The starting design is an 81-residue helical minibinder that rests its first two helices against a metallothionein from Archangiaceae. Every structure and every verdict on binding here comes from computation, with nothing measured at the bench.

Target sequence: MTKTPWNKAPWALLVTLLLTLPATAFANKCEKECKKDAKQCQDICKKYAGSGEQKCTQACVDEEKECTKECK

Starting design: MPPSTKSQRRAIYGLILESARVILPIEAELERLGGASKKKEARFDELDEQFAGAVRKAVDEDAAALGDIKRIERDLEELAN

The predicted pose of the binder on its target:
């Protein structure tokens, strides 16, 4: 109970993992929302974009990637 | 030719999604009612066509799409009431 075992880092890996658990849970929920929005975006493209459907769908995919980056 | 900003493209994308969340339930409700009001059905068809135009403008990154989508959303909410 004198020192943390910084030199061997098995406790540092456990602490790092524990500190990332809330972030990974938040990021997972956030990523699911990004995917839901992108699917809805693609449904709109299919229904309303006409000849521009492919370009519209690509924009949905691109925004999903950007949305996911913001989840970190 | 300067690309549209990432922020502007995202704002238009968000408005398309918001408007779709209004238009799709109203379309489903009108279809379920089997054309109970011809005036409401005609107004919805008008707004549906305008929304398709606004989506195409957004695909072309036309700034007018933002204003069009906001107006269409307002008109759809008015129709629903």
């Amino acid at each position: 109970m004198t020192k943390t075992p910084w030199n061997k880092a098995p406790w540092a890996l456990l602490v790092t993992l524990l500190l990332t658990l809330p972030a990974t849970a938040f990021a997972n929920k956030c990523e699911k929302e990004c995917k839901k929005d992108a699917k809805q975006c693609q449904d709109i493209c299919k229904k309303y974009a006409g000849s521009g459907e492919q370009k519209c769908t690509q924009a949905c995919v691109d925004e999903e990637k950007e949305c996911t980056k913001e989840c970190k | 030719m300067p690309p549209s900003t990432k922020s502007q493209r995202r704002a238009i994308y968000g408005l398309i999604l918001e408007s779709a969340r209004v238009i799709l339930p109203i379309e489903a409700e009108l279809e379920r009612l089997g054309g109970a009001s011809k005036k409401k059905e005609a107004r919805f068809d008008e707004l549906d066509e305008q929304f398709a135009g606004a989506v195409r403008k957004a695909v072309d990154e036309d700034a007018a799409a933002l204003g069009d989508i906001k107006r269409i959303e307002r008109d759809l909410e008015e129709l629903a009431n």

The middle of binder helix 1 lies over target C41 and I44, flanked by salt bridges to target D37, K47, E63, E66 and E70. Helix 2 gathers around target Y48 and A49 and reaches on to target K55 and C56. Each variant is built on the running best, initially this design, and compared with it. Mutations always name binder residues.

## Variant 1: R10I+R21D+R56W

Binder R10 forms salt bridges with target E63 and E70, R21 pairs with target D37, and R56 rests on target A49. For this variant, the predicted strength of binding shrinks. The model cannot place it reliably, but two positive charges facing acidic residues are gone, and D21 may repel target D37. The tryptophan's share is unknown.

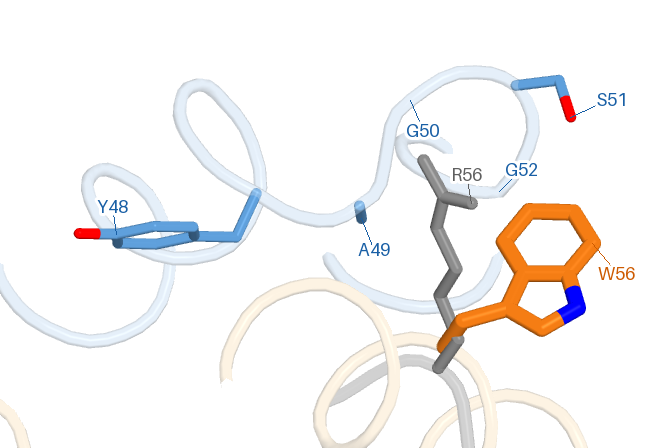
R56W beside target Y48, A49 and S51, with the old side chain gray, the new one orange and target residues blue. Only one of the repeated predictions is pictured each time, with dashes for its possible hydrogen bonds; some don't hold up in repeat predictions, and the text doesn't count them.

## Variant 2: S4L

Binder S4 sits in a loop and makes no lasting contact with the target. In our computational screen, S4L is predicted to leave binding about the same. Leucine finds no partner either, so its extra hydrophobic surface probably has nothing to cover.

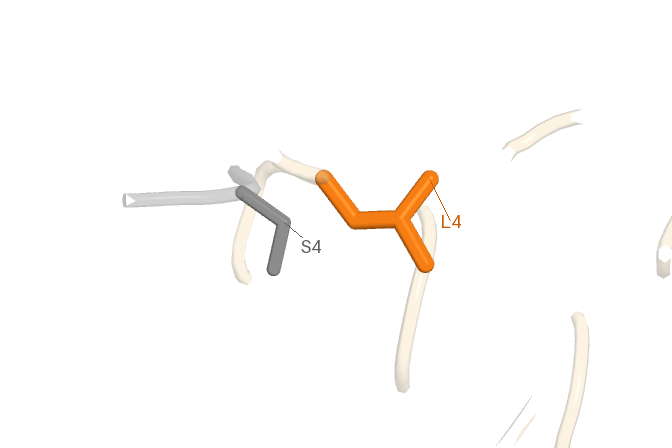
S4L, with no target residue near enough to draw.

## Variant 3: D48Q+V55M

On helix 2, D48 leans on target Y48 and hydrogen-bonds to it, while V55 touches target Y48 and A49. Predicted affinity after D48Q+V55M stands below that of the running best. No dependable structure emerges. Both replacements are longer, and either might disturb the fit around the target's tyrosine.

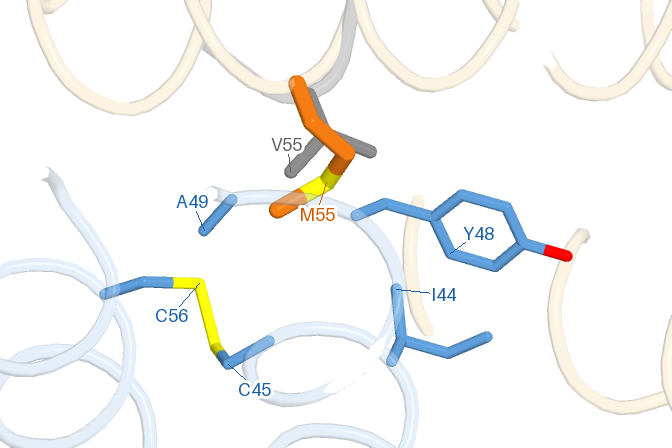
V55M among target I44, Y48, A49 and C56.

## Variant 4: L17R+A52W+R56I

Binder L17 nestles against target D37, Q40 and C41, while A52 meets target Y48 and R56 meets target A49. Together these mutations are predicted to weaken binding to the target. The new contacts are uncertain. Putting a charge where leucine was packed, or a large ring where a methyl group sufficed, could each be costly.

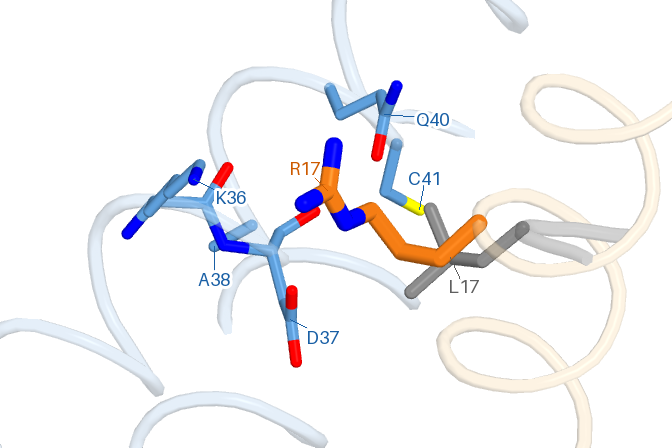
L17R near target D37, Q40 and C41, with the variant laid onto the earlier design's pose.

## Variant 5: Y13W+E41R

Y13 on helix 1 lies against target C41 and E63, whereas E41 on helix 2 has no regular partner. For this variant, the computed strength of binding persists. W13 touches target C41, C56 and A59 but gives up E63, and R41 stays unengaged. The larger ring seems to trade one patch for another of similar worth.

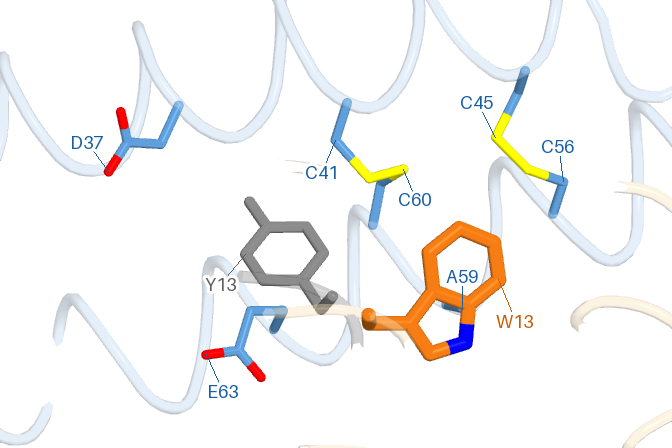
Y13W facing target C41, C56, A59 and E63.

## Variant 6: A52I+V59Y

Two compact helix 2 residues change: A52, beside target Y48, and V59, against target K55 and C56. Our screen predicts that A52I+V59Y weakens binding greatly. There is no trustworthy pose to inspect, but added bulk at either site could hold the helix away from the target.

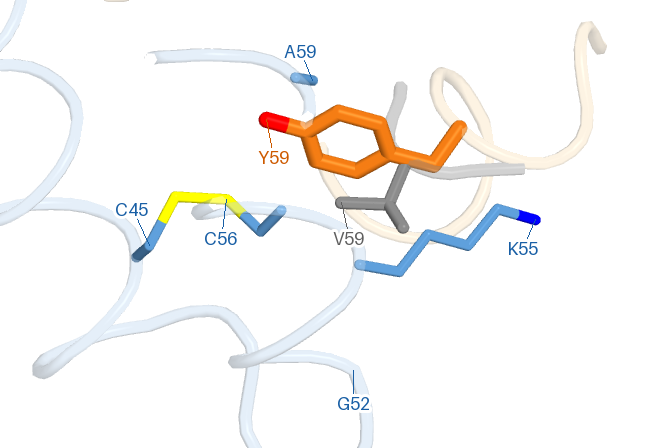
V59Y near target G52, K55 and C56, with the variant overlaid on the earlier design's pose.

## Variant 7: Y13W+E18Q

Binder Y13, the neighbour of target C41 and E63, now changes alongside E18, a helix 1 residue outside the interface. Modelled affinity stands roughly level with that of the running best. W13 reaches target C41, C56, A59 and E63, while Q18 engages nothing. Wider contact evidently need not bring a predicted gain.

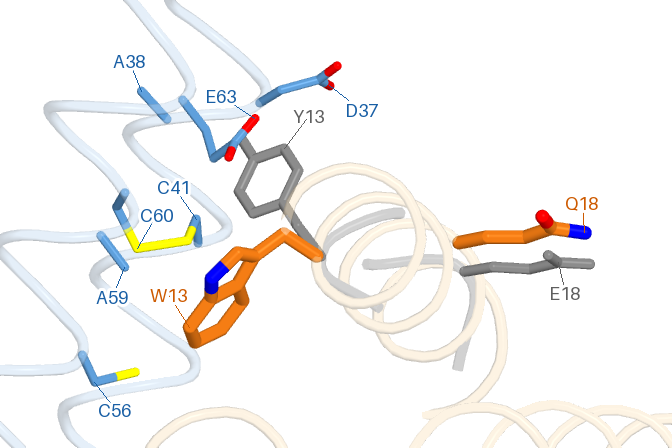
Y13W+E18Q, shown with target C41, C56, A59 and E63.

## Variant 8: V59G

This mutation removes the binder side chain that covers target K55 and C56. V59G is predicted to weaken binding to the target. The binder's placement becomes uncertain. Glycine offers no side chain to bury and tends to loosen helices, so the loss could reflect packing, helix stability or both.

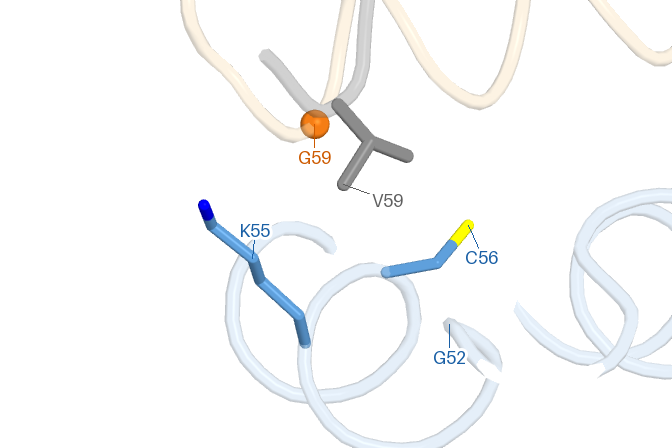
V59G opposite target G52, K55 and C56.

## Variant 9: F51L+V55M

On helix 2, F51 spans target I44 and Y48, and V55 adjoins target Y48 and A49. For this variant, the expected strength of binding shrinks, and the model settles on no clear arrangement. Leucine may cover less than the aromatic ring did. V55M appears in a second weaker variant, but is never tested alone.

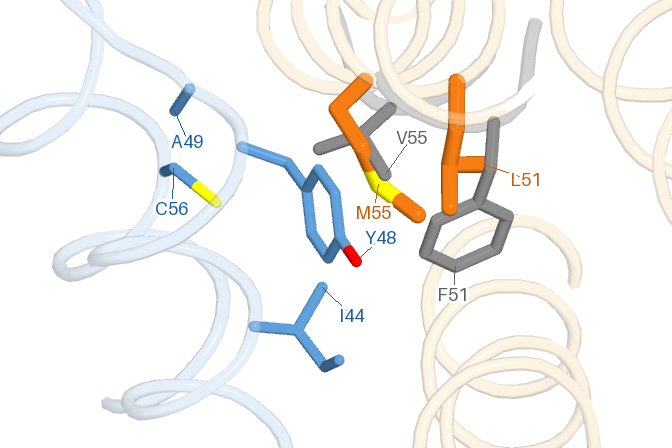
F51L+V55M against target I44, Y48, A49 and C56.

## Variant 10: A20H+L24P+E73K

On helix 1, A20 rests on target I44, and L24 grazes target I44, K47 and Y48. E73, on helix 3, is outside the interface. In our computational screen, this combination is predicted to strengthen binding greatly, and it becomes the running best.

H20 touches both I44 and Y48 of the target, while P24 and K73 make no lasting contact. Binder R56 gains a hydrogen bond to the backbone of target Y48, and binder D60 loses its salt bridge to target K55. Histidine plausibly fills room that alanine left empty, though the three mutations cannot be credited separately.

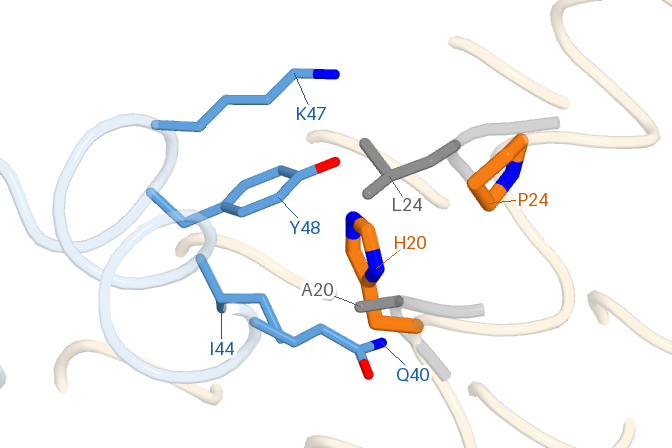
A20H+L24P alongside target Q40, I44, K47 and Y48.

## Variant 11: I23T+R56E+V59I

Binder I23 brushes target Y48, R56 bonds to that residue's backbone and lies on target A49, and V59 covers target K55 and C56. Predicted affinity after these mutations stands far below that of the running best.

T23 loses touch, E56 only skims target Y48, and binder F51 leaves target I44. I59 keeps valine's partners, adding target A49 and a backbone hydrogen bond to target K55. A likely liability is glutamate, which cannot donate the hydrogen bond that arginine supplied.

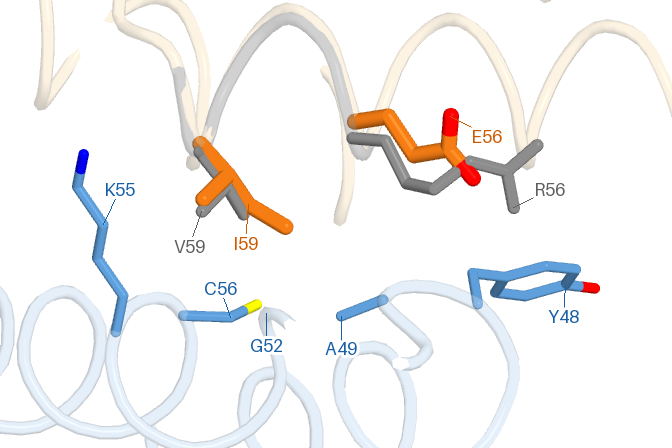
R56E+V59I near target Y48, A49, K55 and C56.

## Variant 12: A52V

The methyl group of binder A52 sits against target Y48. A52V is predicted to weaken binding to the target sharply. V52 still touches the tyrosine, but binder D48 no longer packs against it and R56 loses the bond to its backbone. The spot appears so tight that even a modest branched side chain displaces neighbouring contacts.

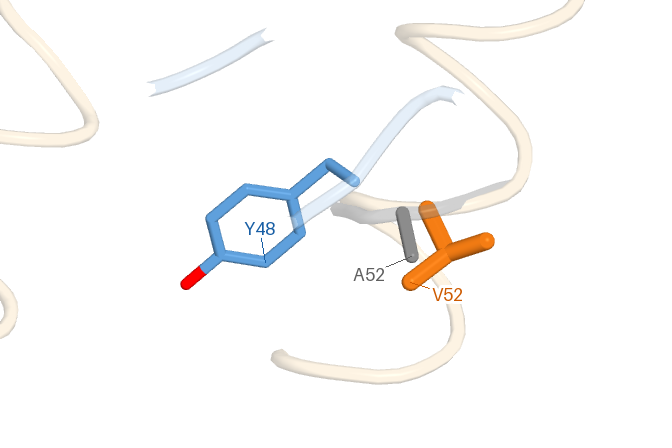
A52V next to target Y48.

## Variant 13: I16N+I23F

On helix 1, I16 presses on target I44, and I23 just reaches target Y48. For this variant, the modelled strength of binding shrinks greatly.

N16 touches target C41 and I44 and hydrogen-bonds to the C41 backbone, while F23 remains marginal. Binder M1 and R9 pick up packing contacts, but K6 loses its salt bridge to target E66 and R10 stops packing against target E63. The new hydrogen bond probably fails to repay the cost of burying a polar amide, although F23 may contribute too.

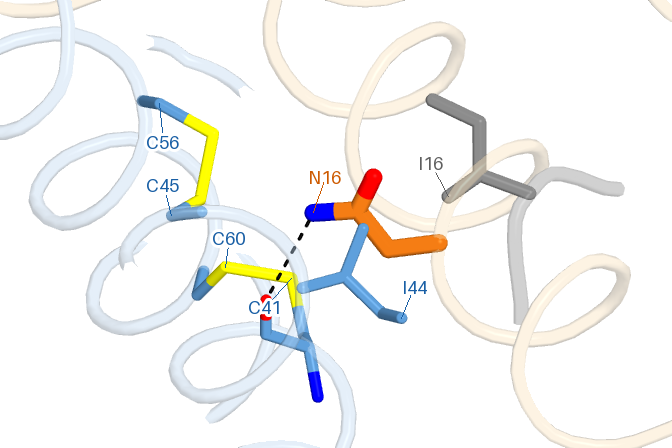
I16N among target C41, I44 and C45.

## Variant 14: M1N

M1 begins the binder's opening loop and has no steady hold on the target. Our screen predicts that M1N strengthens binding, so it is carried forward in the running best. N1 has no steady partner either, and the contacts do not explain the gain.

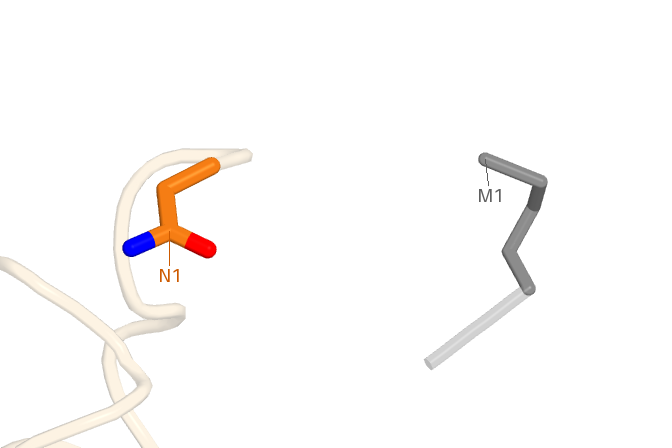
M1N, with the old binder laid onto the new pose and no target residue close enough to draw.

## Variant 15: Y13G+L17R+R21P

Binder Y13 covers target C41 and E63, L17 fits against target D37, Q40 and C41, and R21 bonds to target D37 and Q40. Computed affinity after these mutations stands far below that of the running best. G13 and P21 hold nothing, while R17 forms a salt bridge with target D37 but abandons leucine's other partners. That charge pair seems a poor substitute for the lost packing, and glycine and proline may also destabilize helix 1.

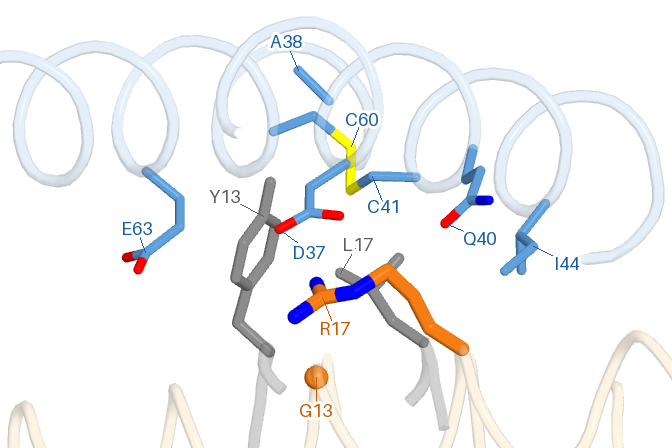
Y13G+L17R across from target D37, Q40, C41 and E63.

## Variant 16: R56Y

Binder R56 hydrogen-bonds to the backbone of target Y48 and lies along target A49. R56Y is expected to weaken binding to the target severely. Y56 only grazes target A49 and S51. Binder Y13 gains target A59, but the links from R10 to target E63, from the L17 backbone to target Q40 and from F51 to target I44 disappear. Arginine's long, flexible reach may help seat the whole binder.

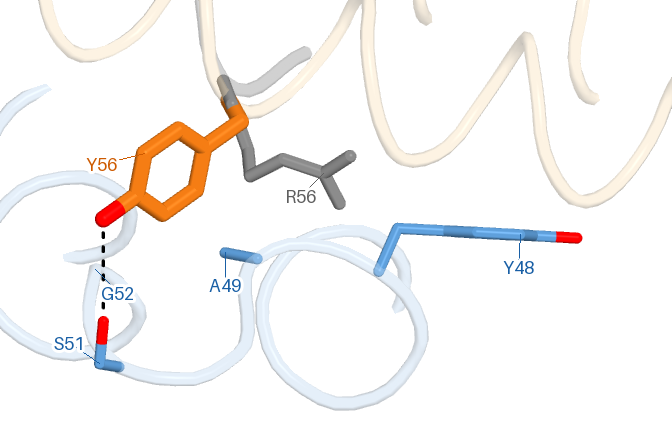
R56Y beside target Y48, A49 and S51.

## Variant 17: P24L+I69L

Neither P24 on helix 1 nor I69 on helix 3 keeps contact with the target. For the P24L+I69L variant, the predicted strength of binding grows, and both mutations enter the running best. Neither leucine engages the target, and binder H20 loses its contact with target Y48, so the interface offers no explanation. Restoring the original leucine in place of proline may steady helix 1, but I69L could also matter.

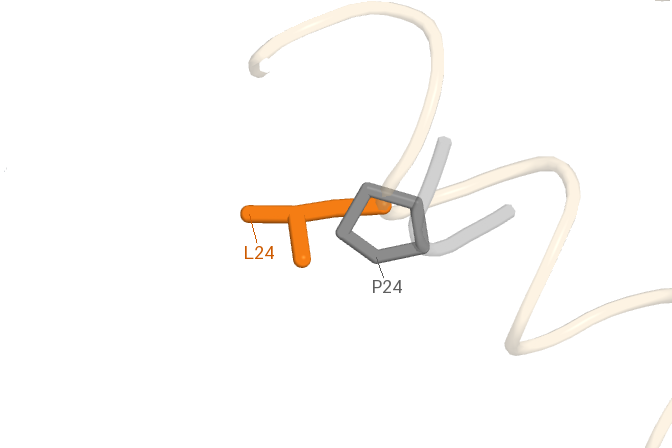
P24L, with no target residue within drawing range.

## Variant 18: Y13W+G67E

Binder Y13 still rests on target C41 and E63, and G67 on helix 3 has no target partner. In our computational screen, Y13W+G67E is predicted to leave binding essentially unchanged, so it is not kept. W13 adds target C56 and A59, and E67 stays free. Binder D60 regains its salt bridge to target K55 while V55 loses target A49, changes that may roughly cancel.

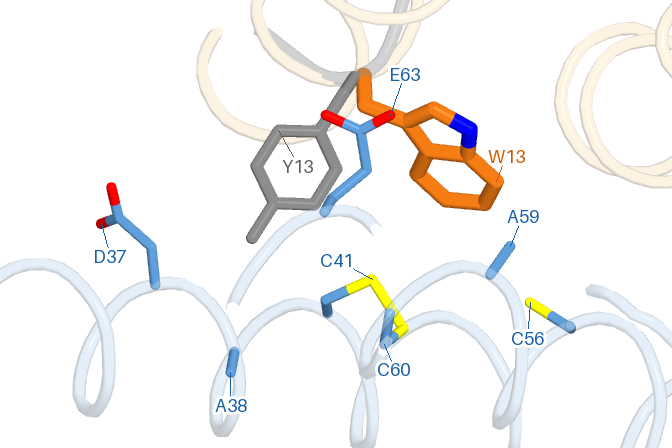
Y13W amid target C41, C56, A59 and E63.

## The final design and what the target wants

The best design overall is variant 17, which carries M1N+A20H+I69L+E73K relative to the start and is predicted to bind far more strongly, with a confidently modelled interface.

Final design: NPPSTKSQRRAIYGLILESHRVILPIEAELERLGGASKKKEARFDELDEQFAGAVRKAVDEDAAALGDLKRIKRDLEELAN

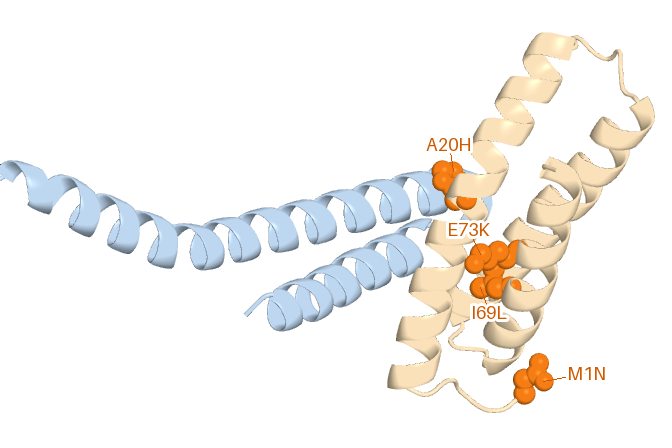
The whole final complex, with the target pale blue, the binder pale orange and side chains that differ from the start as orange spheres.

On helix 1, the predictions favor hydrophobic I16 and L17 over target I44 and C41, plus an aromatic residue at position 13, where tryptophan shows no advantage over tyrosine. H20, never tested alone, ends up against target I44 with a hydrogen bond to target Q40. Complementary charges surround this core: binder K6, R10, R21 and E27 pair with target E66, E70, D37 and K47, respectively.

On helix 2, they favor a close fit around target Y48, supplied by D48, F51, A52, V55 and R56. Single mutations give the clearest advice: keep position 52 as small as alanine, keep arginine at 56 for its bond to the target backbone, and keep a compact hydrophobic side chain at 59 against target K55 and C56.

The predictions discourage extra bulk at binder position 52, polar or charged replacements at 16 and 17, removal of the arginines facing acidic target residues, and glycine in place of side chains that pack. Positions outside the interface can also shift predicted binding, while a longer list of contacts is no guarantee of improvement.